# Reshaping a nanobody against a rhodanese-like protein

The target is a rhodanese-like domain-containing protein from Acidimicrobiales.

Target sequence: MGQADRRRTTVAELLAEARRGLRRFGPEELAAALNAGPGTDPVPGSDARPLVIDIRDRDDRERTGMIPGSVSIPLLVLEWRCDPTAGHSHPAVQSLDQPLVTVCNEGYTSSFAAASLKRLGFEQAADLEGGVGGWGAAGLPLVQPSPPA

Starting nanobody, numbered sequentially along the chain: QVQLVESGGGLVQPGGSLRLSCAASGFTGNVIYMAWFRQAPGKEREGVSWLIFYNGEPTYVDSVKDRFTISRHNANNTVYLQMNMLKPEDTAIYYCAALEIVYEDGRAKLETYWGQGTQVTVSS

This is the structural model for those sequences.
């Protein structure tokens, strides 16, 4: 009620801005993209399998498991671990043309993360609607994180 | 028509080993995983192990970790469950399951399939 008297951006408006022009996968759609065989293009205009980036902290990853084949890059360091000019790129982040799909628990913070990656030049950056929660609810597999190398 | 056929069940002493096989045919789309579930008498069916097809990653429930190994024949859709160090609590009907992505009207859909099951009994 009192919020209506102040000119400001709400979290809902901030989220809507982040999602403008952002590709968002449903769980079945992302599963299809990860399972695409030869000659199938699961992402329009892309020949590459998406890299799923789990931006959650360790406790969340251990509690629920992770999408198989995903990598951990916590939100706090995401841009530094993805930007090739920073000198700390994650080995799985290989090209600005690569489809990157950020995931969080419920699909809110991942939209901010994906929008940030688009600003870095990852034009195929996207997130997962419903997050890891929606993925698991769809009956899709989750695996325990691997120990550090 | 998708068919999953399990084999390799039987009676074994505690500490023994068995190897289950699941021969799958009839997929028209891409397989996400093949998996083993089990149902002990008076209990609900529970997952045991999954093999993720798109990256080859195996996963296991804690109670069977380090004793069971899921694997795949490299030339077809046959999946195995090597069960070592078997315990009486592993006694159950073991079911093969598969999750397939199929396309209907351009939309991805998930289809789940089950085999008929094979009995594993671990008893002195």
């Amino acid at each position: 009620m009192g919020q209506a008297d102040r000119r400001r951006t709400t979290v809902a408006e901030l989220l809507a801005e982040a999602r403008r022009g952002l590709r968002r996968f449903g769980p079945e759609e992302l599963a299809a993209a990860l399972n695409a065989g030869p000659g199938t293009d699961p992402v329009p205009g892309s020949d590459a399998r998406p890299l799923v980036i789990d931006i959650r902290d360790r406790d969340d990853r251990e509690r629920t498991g992770m999408i198989p084949g995903s990598v951990s890059i916590p939100l706090l360091v995401l841009e530094w671990r993805c930007d090739p000019t920073a000198g700390h790129s994650h080995p799985a982040v290989q090209s600005l043309d690569q489809p990157l799909v950020t995931v969080c628990n419920e699909g809110y913070t991942s939209s901010f993360a994906a929008a940030s990656l688009k600003r870095l030049g990852f034009e195929q950056a996207a997130d997962l609607e419903g997050g890891v929660g929606g993925w698991g609810a769809a009956g899709l597999p989750l695996v325990q994180p691997s120990p550090p190398a | 028509q998708v068919q999953l056929v399990e084999s390799g069940g039987g009676l074994v002493q505690p500490g023994g080993s068995l190897r289950l096989s699941c021969a799958a045919s009839g997929f028209t789309g891409n397989v996400i995983y093949m998996a083993w579930f089990r149902q002990a008498p008076g209990k609900e069916r529970e997952g045991v192990s999954w093999l993720i097809f798109y990256n080859g990653e195996p996963t296991y429930v804690d109670s069977v970790k380090d004793r069971f190994t899921i694997s795949r024949h490299n030339a077809n859709n046959t999946v195995y469950l090597q069960m070592n160090m078997l315990k009486p609590e592993d006694t159950a009907i073991y079911y093969c399951a598969a999750l397939e992505i199929v396309y209907e009207d351009g939309r991805a859909k998930l289809e789940t399939y089950w085999g008929q099951g094979t009995q594993v009994t671990v008893s002195s």

Every structure and binding outcome described here comes from computational prediction, not from measurement.

## 1. I52Y

With I52Y, predicted binding drops far below that of the starting design, our incumbent. The binder's I52, in CDR2, rests against two target prolines, P68 and P141, a natural setting for an aliphatic side chain. The tyrosine variant cannot be placed reliably, so it is only an inference that the ring fits this space poorly.

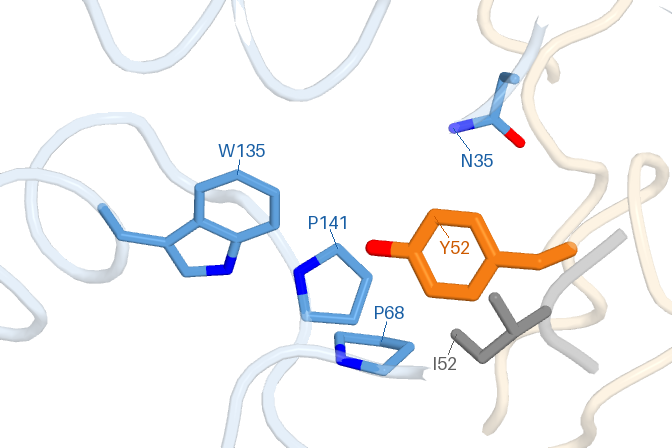
I52Y near target N35, P68, W135 and P141, with the old side chain gray, the new one orange and target residues blue. Throughout, dashed lines are the polar contacts of just the one model drawn; the text goes by what most predictions agree on, which may be fewer bonds.

## 2. Y54N

For Y54N, computed affinity falls steeply. In the incumbent, Y54 of CDR2 lies against target L34, N35 and P68, hydrogen-bonds to the P68 backbone, and uses its own backbone to bond with target R49. Asparagine keeps the N35 contact and finds a hydrogen bond to the L34 backbone, but loses the rest. A small amide apparently cannot stand in for the broad ring.

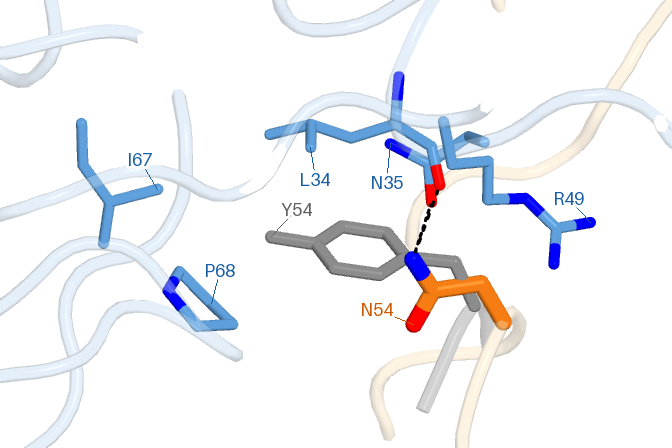
Y54N among target L34, N35, R49, I67 and P68.

## 3. Y54H

The Y54H candidate shows greatly reduced binding in the prediction, and no dependable complex emerges. Histidine keeps a ring but is shorter and more polar than tyrosine, which suggests that aromaticity alone is insufficient beside target L34 and P68.

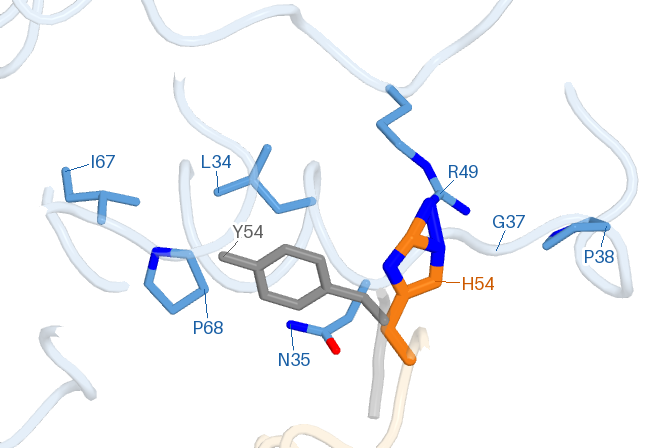
Y54H with target residues including L34, N35, R49 and P68.

## 4. V31P+I32H+N55D

After V31P+I32H+N55D, modelled binding moves sharply downward. In the incumbent's CDR1, V31 grazes target N35 and I32 leans on target P141, while N55 in CDR2 skims target P68 and G69. The variant's placement is uncertain. Proline could distort the loop, or the polar replacements could suit the target's prolines poorly, but these effects cannot be separated.

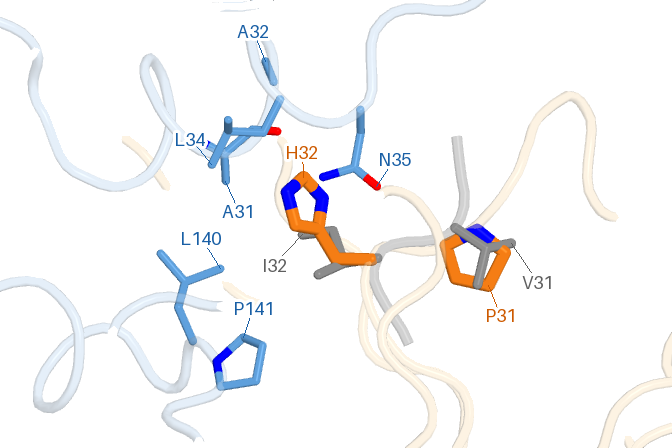
I32H and V31P, laid onto the incumbent's pose, near target A31, N35 and P141.

## 5. Y33R+Y54T+L110I

For Y33R+Y54T+L110I, expected affinity falls far below the incumbent's, with no trustworthy binding geometry. All three original residues make contact: Y33 with target P141, Y54 with the patch around target P68, and L110 in CDR3 with target E28 and L140. Losing Y54 might be enough, given the single replacements there, but this candidate does not isolate it.

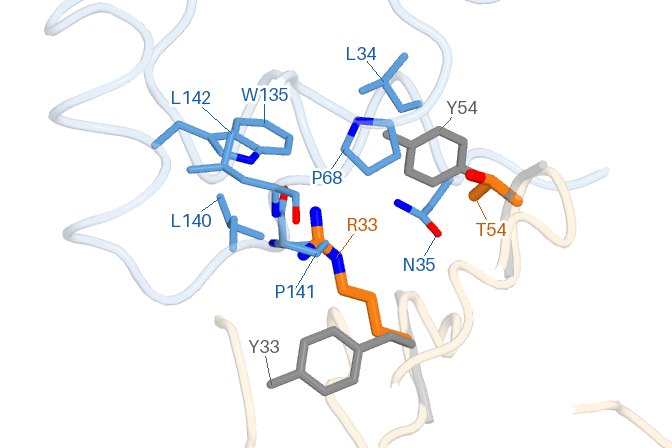
Y54T and Y33R, laid onto the incumbent's pose, near target L34, N35, P68 and P141.

## 6. V31S+I32Q+L99V

The V31S+I32Q+L99V candidate shows much weaker predicted binding. It puts polar side chains where the incumbent meets target N35 and P141, and shortens L99, which only brushes target G139 and L140. Reduced nonpolar coverage is a plausible cause, though the new contacts are too uncertain to read.

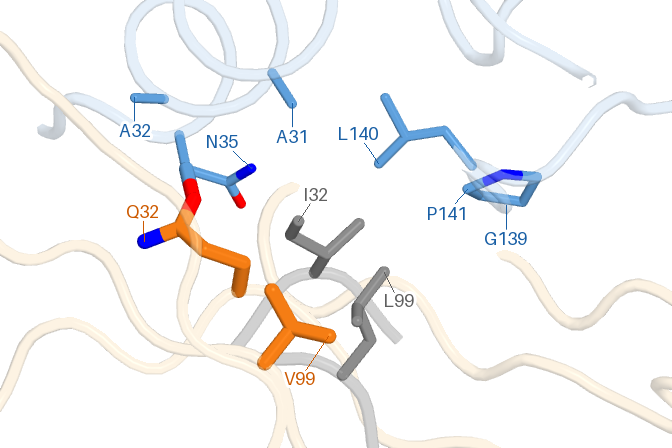
I32Q and L99V near target N35, G139, L140 and P141.

## 7. I52D

Per the model, binding after I52D moves steeply downward, and the nanobody finds no convincing placement. Target P68 and P141 offer the isoleucine nonpolar rings. A carboxylate in its place would probably shed water without gaining a compensating partner.

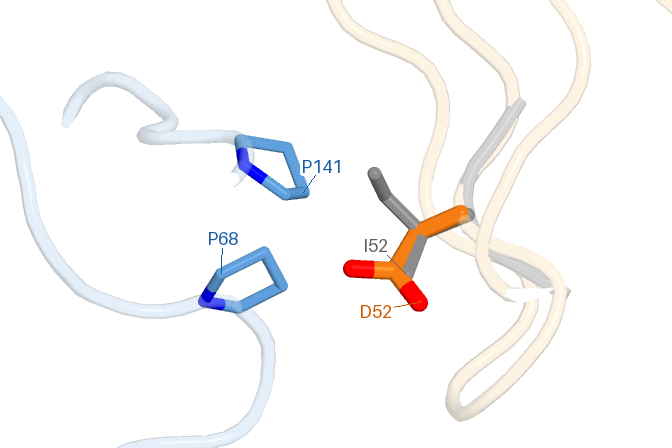
I52D, laid onto the incumbent's pose, beside target P68 and P141.

## 8. E57W

For E57W, computed affinity falls heavily. The incumbent's E57, in CDR2, makes only glancing contact with target P68, G69 and V143. Tryptophan could in principle cover that nonpolar surface, but no reliable complex results. Perhaps there is too little room, or the glutamate matters in a way its contacts do not show.

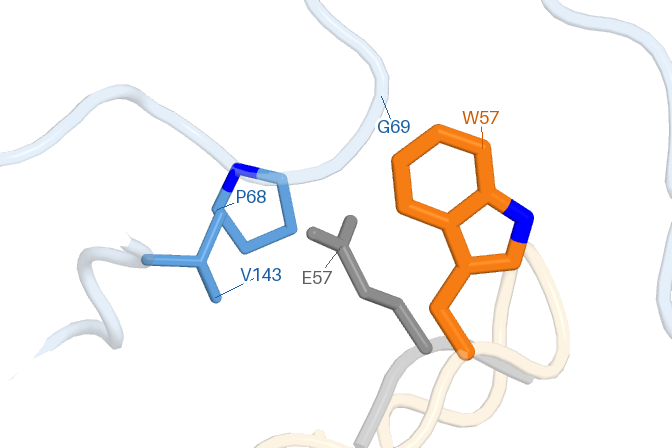
E57W beside target P68, G69 and V143.

## 9. E57F

The E57F candidate shows greatly reduced binding in the model, again without a secure placement. Two different rings now fare alike, so the light contact with target P68, G69 and V143 probably does not signal a pocket for an aromatic group.

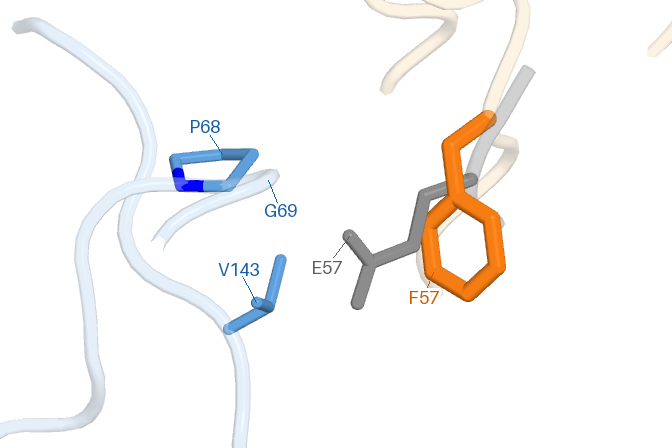
E57F beside target P68, G69 and V143.

## 10. V31L

After V31L, predicted binding moves neither up nor down to any real degree. Leucine grazes target N35 as valine does, while the binder's neighbouring N30 loses its packing against that residue. Position 31 seems peripheral enough to tolerate the extra carbon, and the starting design remains the incumbent.

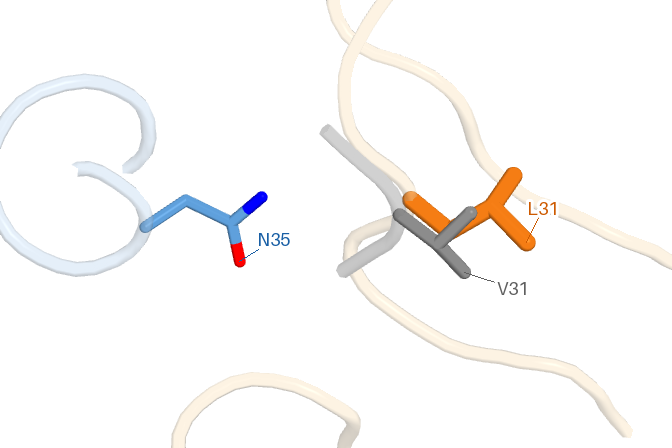
V31L beside target N35.

## 11. Y54R+Y103F+L110I

For Y54R+Y103F+L110I, modelled affinity stays about level, but the nanobody sits differently. R54 leaves the tyrosine's site and forms a salt bridge with target E28. I110 meets target N35, L140 and P141, whereas leucine meets E28 and L140, and F103 loses the faint contact Y103 has with target A32.

This is an alternative arrangement, so it does not show that arginine fits the original Y54 site. The incumbent stays.

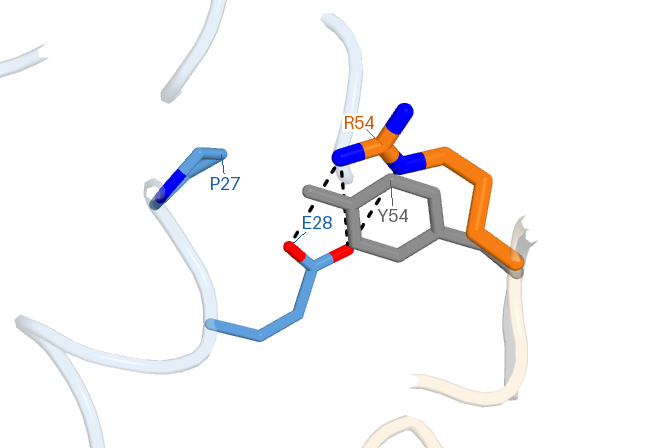
Y54R near target P27 and E28, with the old binder laid onto the new pose.

## 12. I32V

The I32V candidate shows improved predicted binding and becomes the incumbent. Valine keeps the contact with target P141, and the binder's I101, in CDR3, gains one with target N35. Removing one carbon while keeping a branched, nonpolar side chain may let the loops settle closer to the target.

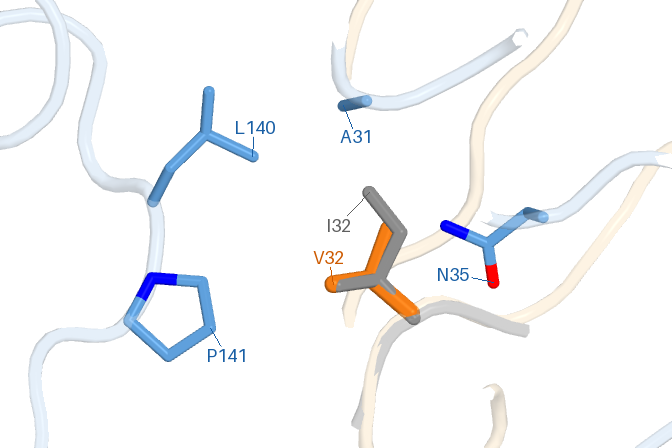
I32V among target A31, N35, L140 and P141.

## 13. A108P

Per the model, binding after A108P moves upward, and the replacement is carried forward with V32. The CDR3 alanine reaches only target E28, whereas proline lies against E28, E29 and A32 on the same helix. Its ring adds nonpolar surface and may also steady the loop by restricting the backbone.

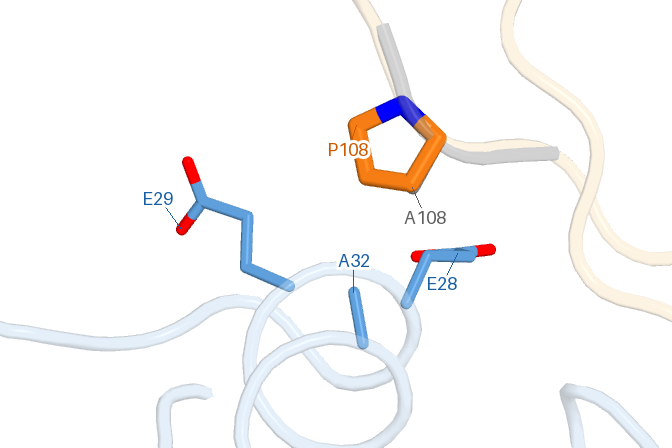
A108P against target E28, E29 and A32.

## 14. P58A+I101V+E111K

For P58A+I101V+E111K, expected affinity rises, and all three replacements join the incumbent. Only position 101 has steady target contacts, and these shrink from A31, A32 and N35 to A32 alone. Elsewhere, the binder's E57 now settles against target V143, and its Y103 against target A32.

The smaller valine may allow closer seating, but A58 could relax CDR2, and K111 reverses a charge on a loop that faces target glutamates. None can be credited alone.

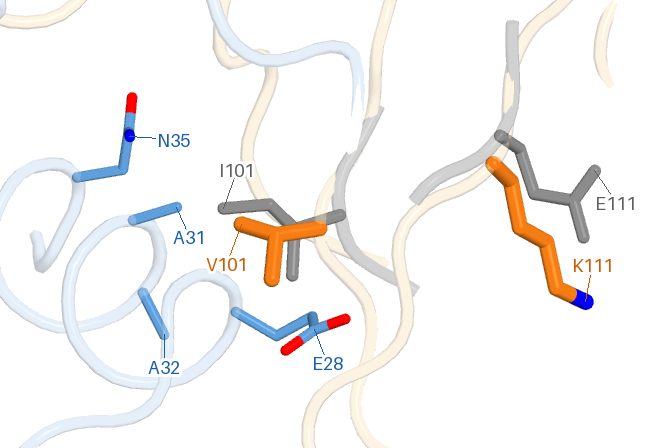
I101V and E111K near target E28, A31, A32 and N35.

## 15. V31I+I52V+N55L

The V31I+I52V+N55L candidate shows reduced computed binding and is set aside. I31 still skims target N35, V52 retains target P68 and P141, and L55 makes fuller contact with target P68 and G69 than asparagine does. However, binder N30 loses its packing against target N35, as does binder E57 against target V143. The local gain may come at the expense of the wider fit.

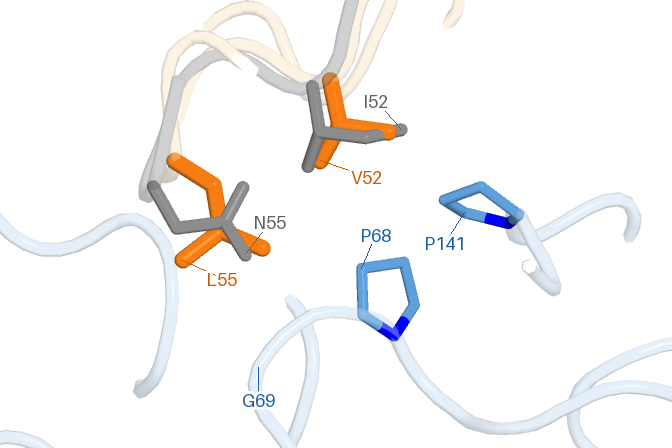
I52V and N55L near target P68, G69 and P141.

## 16. P108Y

After P108Y, predicted binding is essentially unmoved, so proline stays. In this incumbent, P108 contacts target E28 and E29. Tyrosine keeps both and adds target A32, but the binder's Y103 loses its hold on that same alanine. It looks like an even exchange.

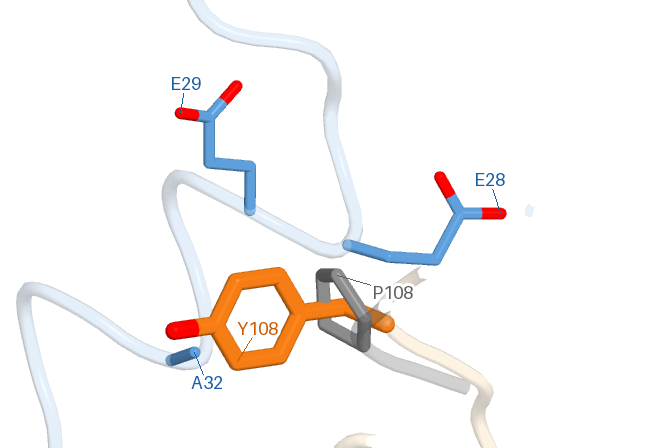
P108Y against target E28, E29 and A32.

## 17. I52L

For I52L, modelled affinity falls far below the incumbent's. Leucine meets target P68 and P141 just as isoleucine does, so the contacts do not explain the loss. Since the two are isomers, and tyrosine and aspartate also fare badly, I infer that this site is sensitive to exact shape, including where the side chain branches.

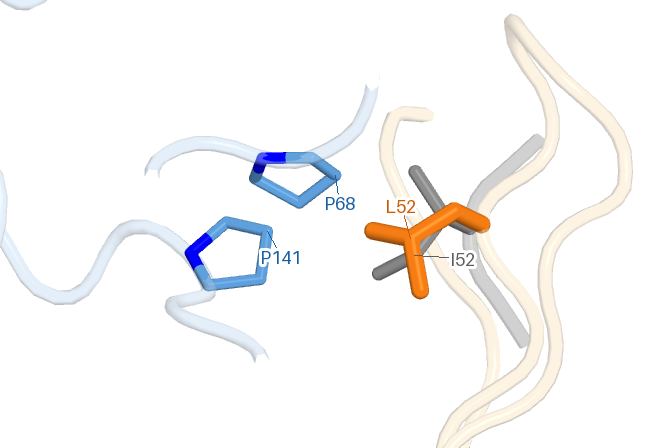
I52L beside target P68 and P141.

## 18. Y33F+N55D+L99F

The Y33F+N55D+L99F candidate shows weaker predicted binding, with the nanobody in a different orientation. F33 adds target N35 and L140 to the tyrosine's P141 contact, F99 rests on target L140 as the incumbent's L99 does, and D55 loses the light touch on target P68 and G69. Broader contact at one position evidently need not improve the whole, though no single replacement can be blamed.

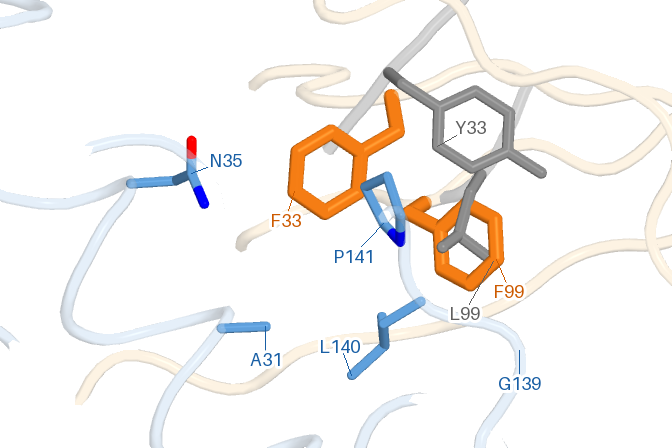
Y33F and L99F near target N35, G139, L140 and P141.

## The final design and what the target favors

The best design is candidate 14, carrying I32V+P58A+I101V+A108P+E111K. It is predicted to bind far better than the starting nanobody, and its interface is modelled with confidence.

Final sequence: QVQLVESGGGLVQPGGSLRLSCAASGFTGNVVYMAWFRQAPGKEREGVSWLIFYNGEATYVDSVKDRFTISRHNANNTVYLQMNMLKPEDTAIYYCAALEVVYEDGRPKLKTYWGQGTQVTVSS

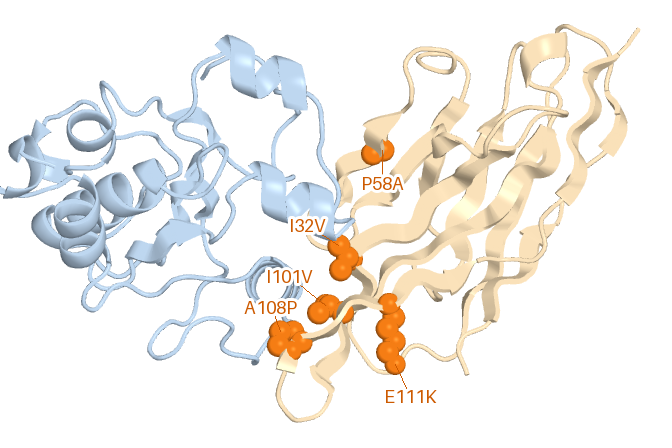
The final complex, with the target pale blue, the binder pale orange and side chains that differ from the start as orange spheres.

The predictions favor a closely fitted, mostly nonpolar surface over target P68, L140 and P141. The most demanding binder positions tested are in CDR2: isoleucine at 52 spans the two prolines, and tyrosine at 54 combines packing with hydrogen bonds. E57 and T59 cover target V143. A compact valine at 32 joins Y33 on target P141, while leucines at 99 and 110 cover target L140.

Along the target helix from E28 to N35, the predictions prefer proline to alanine at binder position 108, with tyrosine doing about as well as proline. The binder's V101 and Y103 share target A32, and its N30 meets target N35, although V101 is supported only in combination with A58 and K111.

The predictions argue against bulk, charge or altered branching at 52, smaller polar residues at 54, and aromatic rings at 57. Combinations that put polar residues at 32 or arginine at 33 also fare badly. What they reward is modest reshaping around an intact I52 and Y54, judged by how the whole interface fits.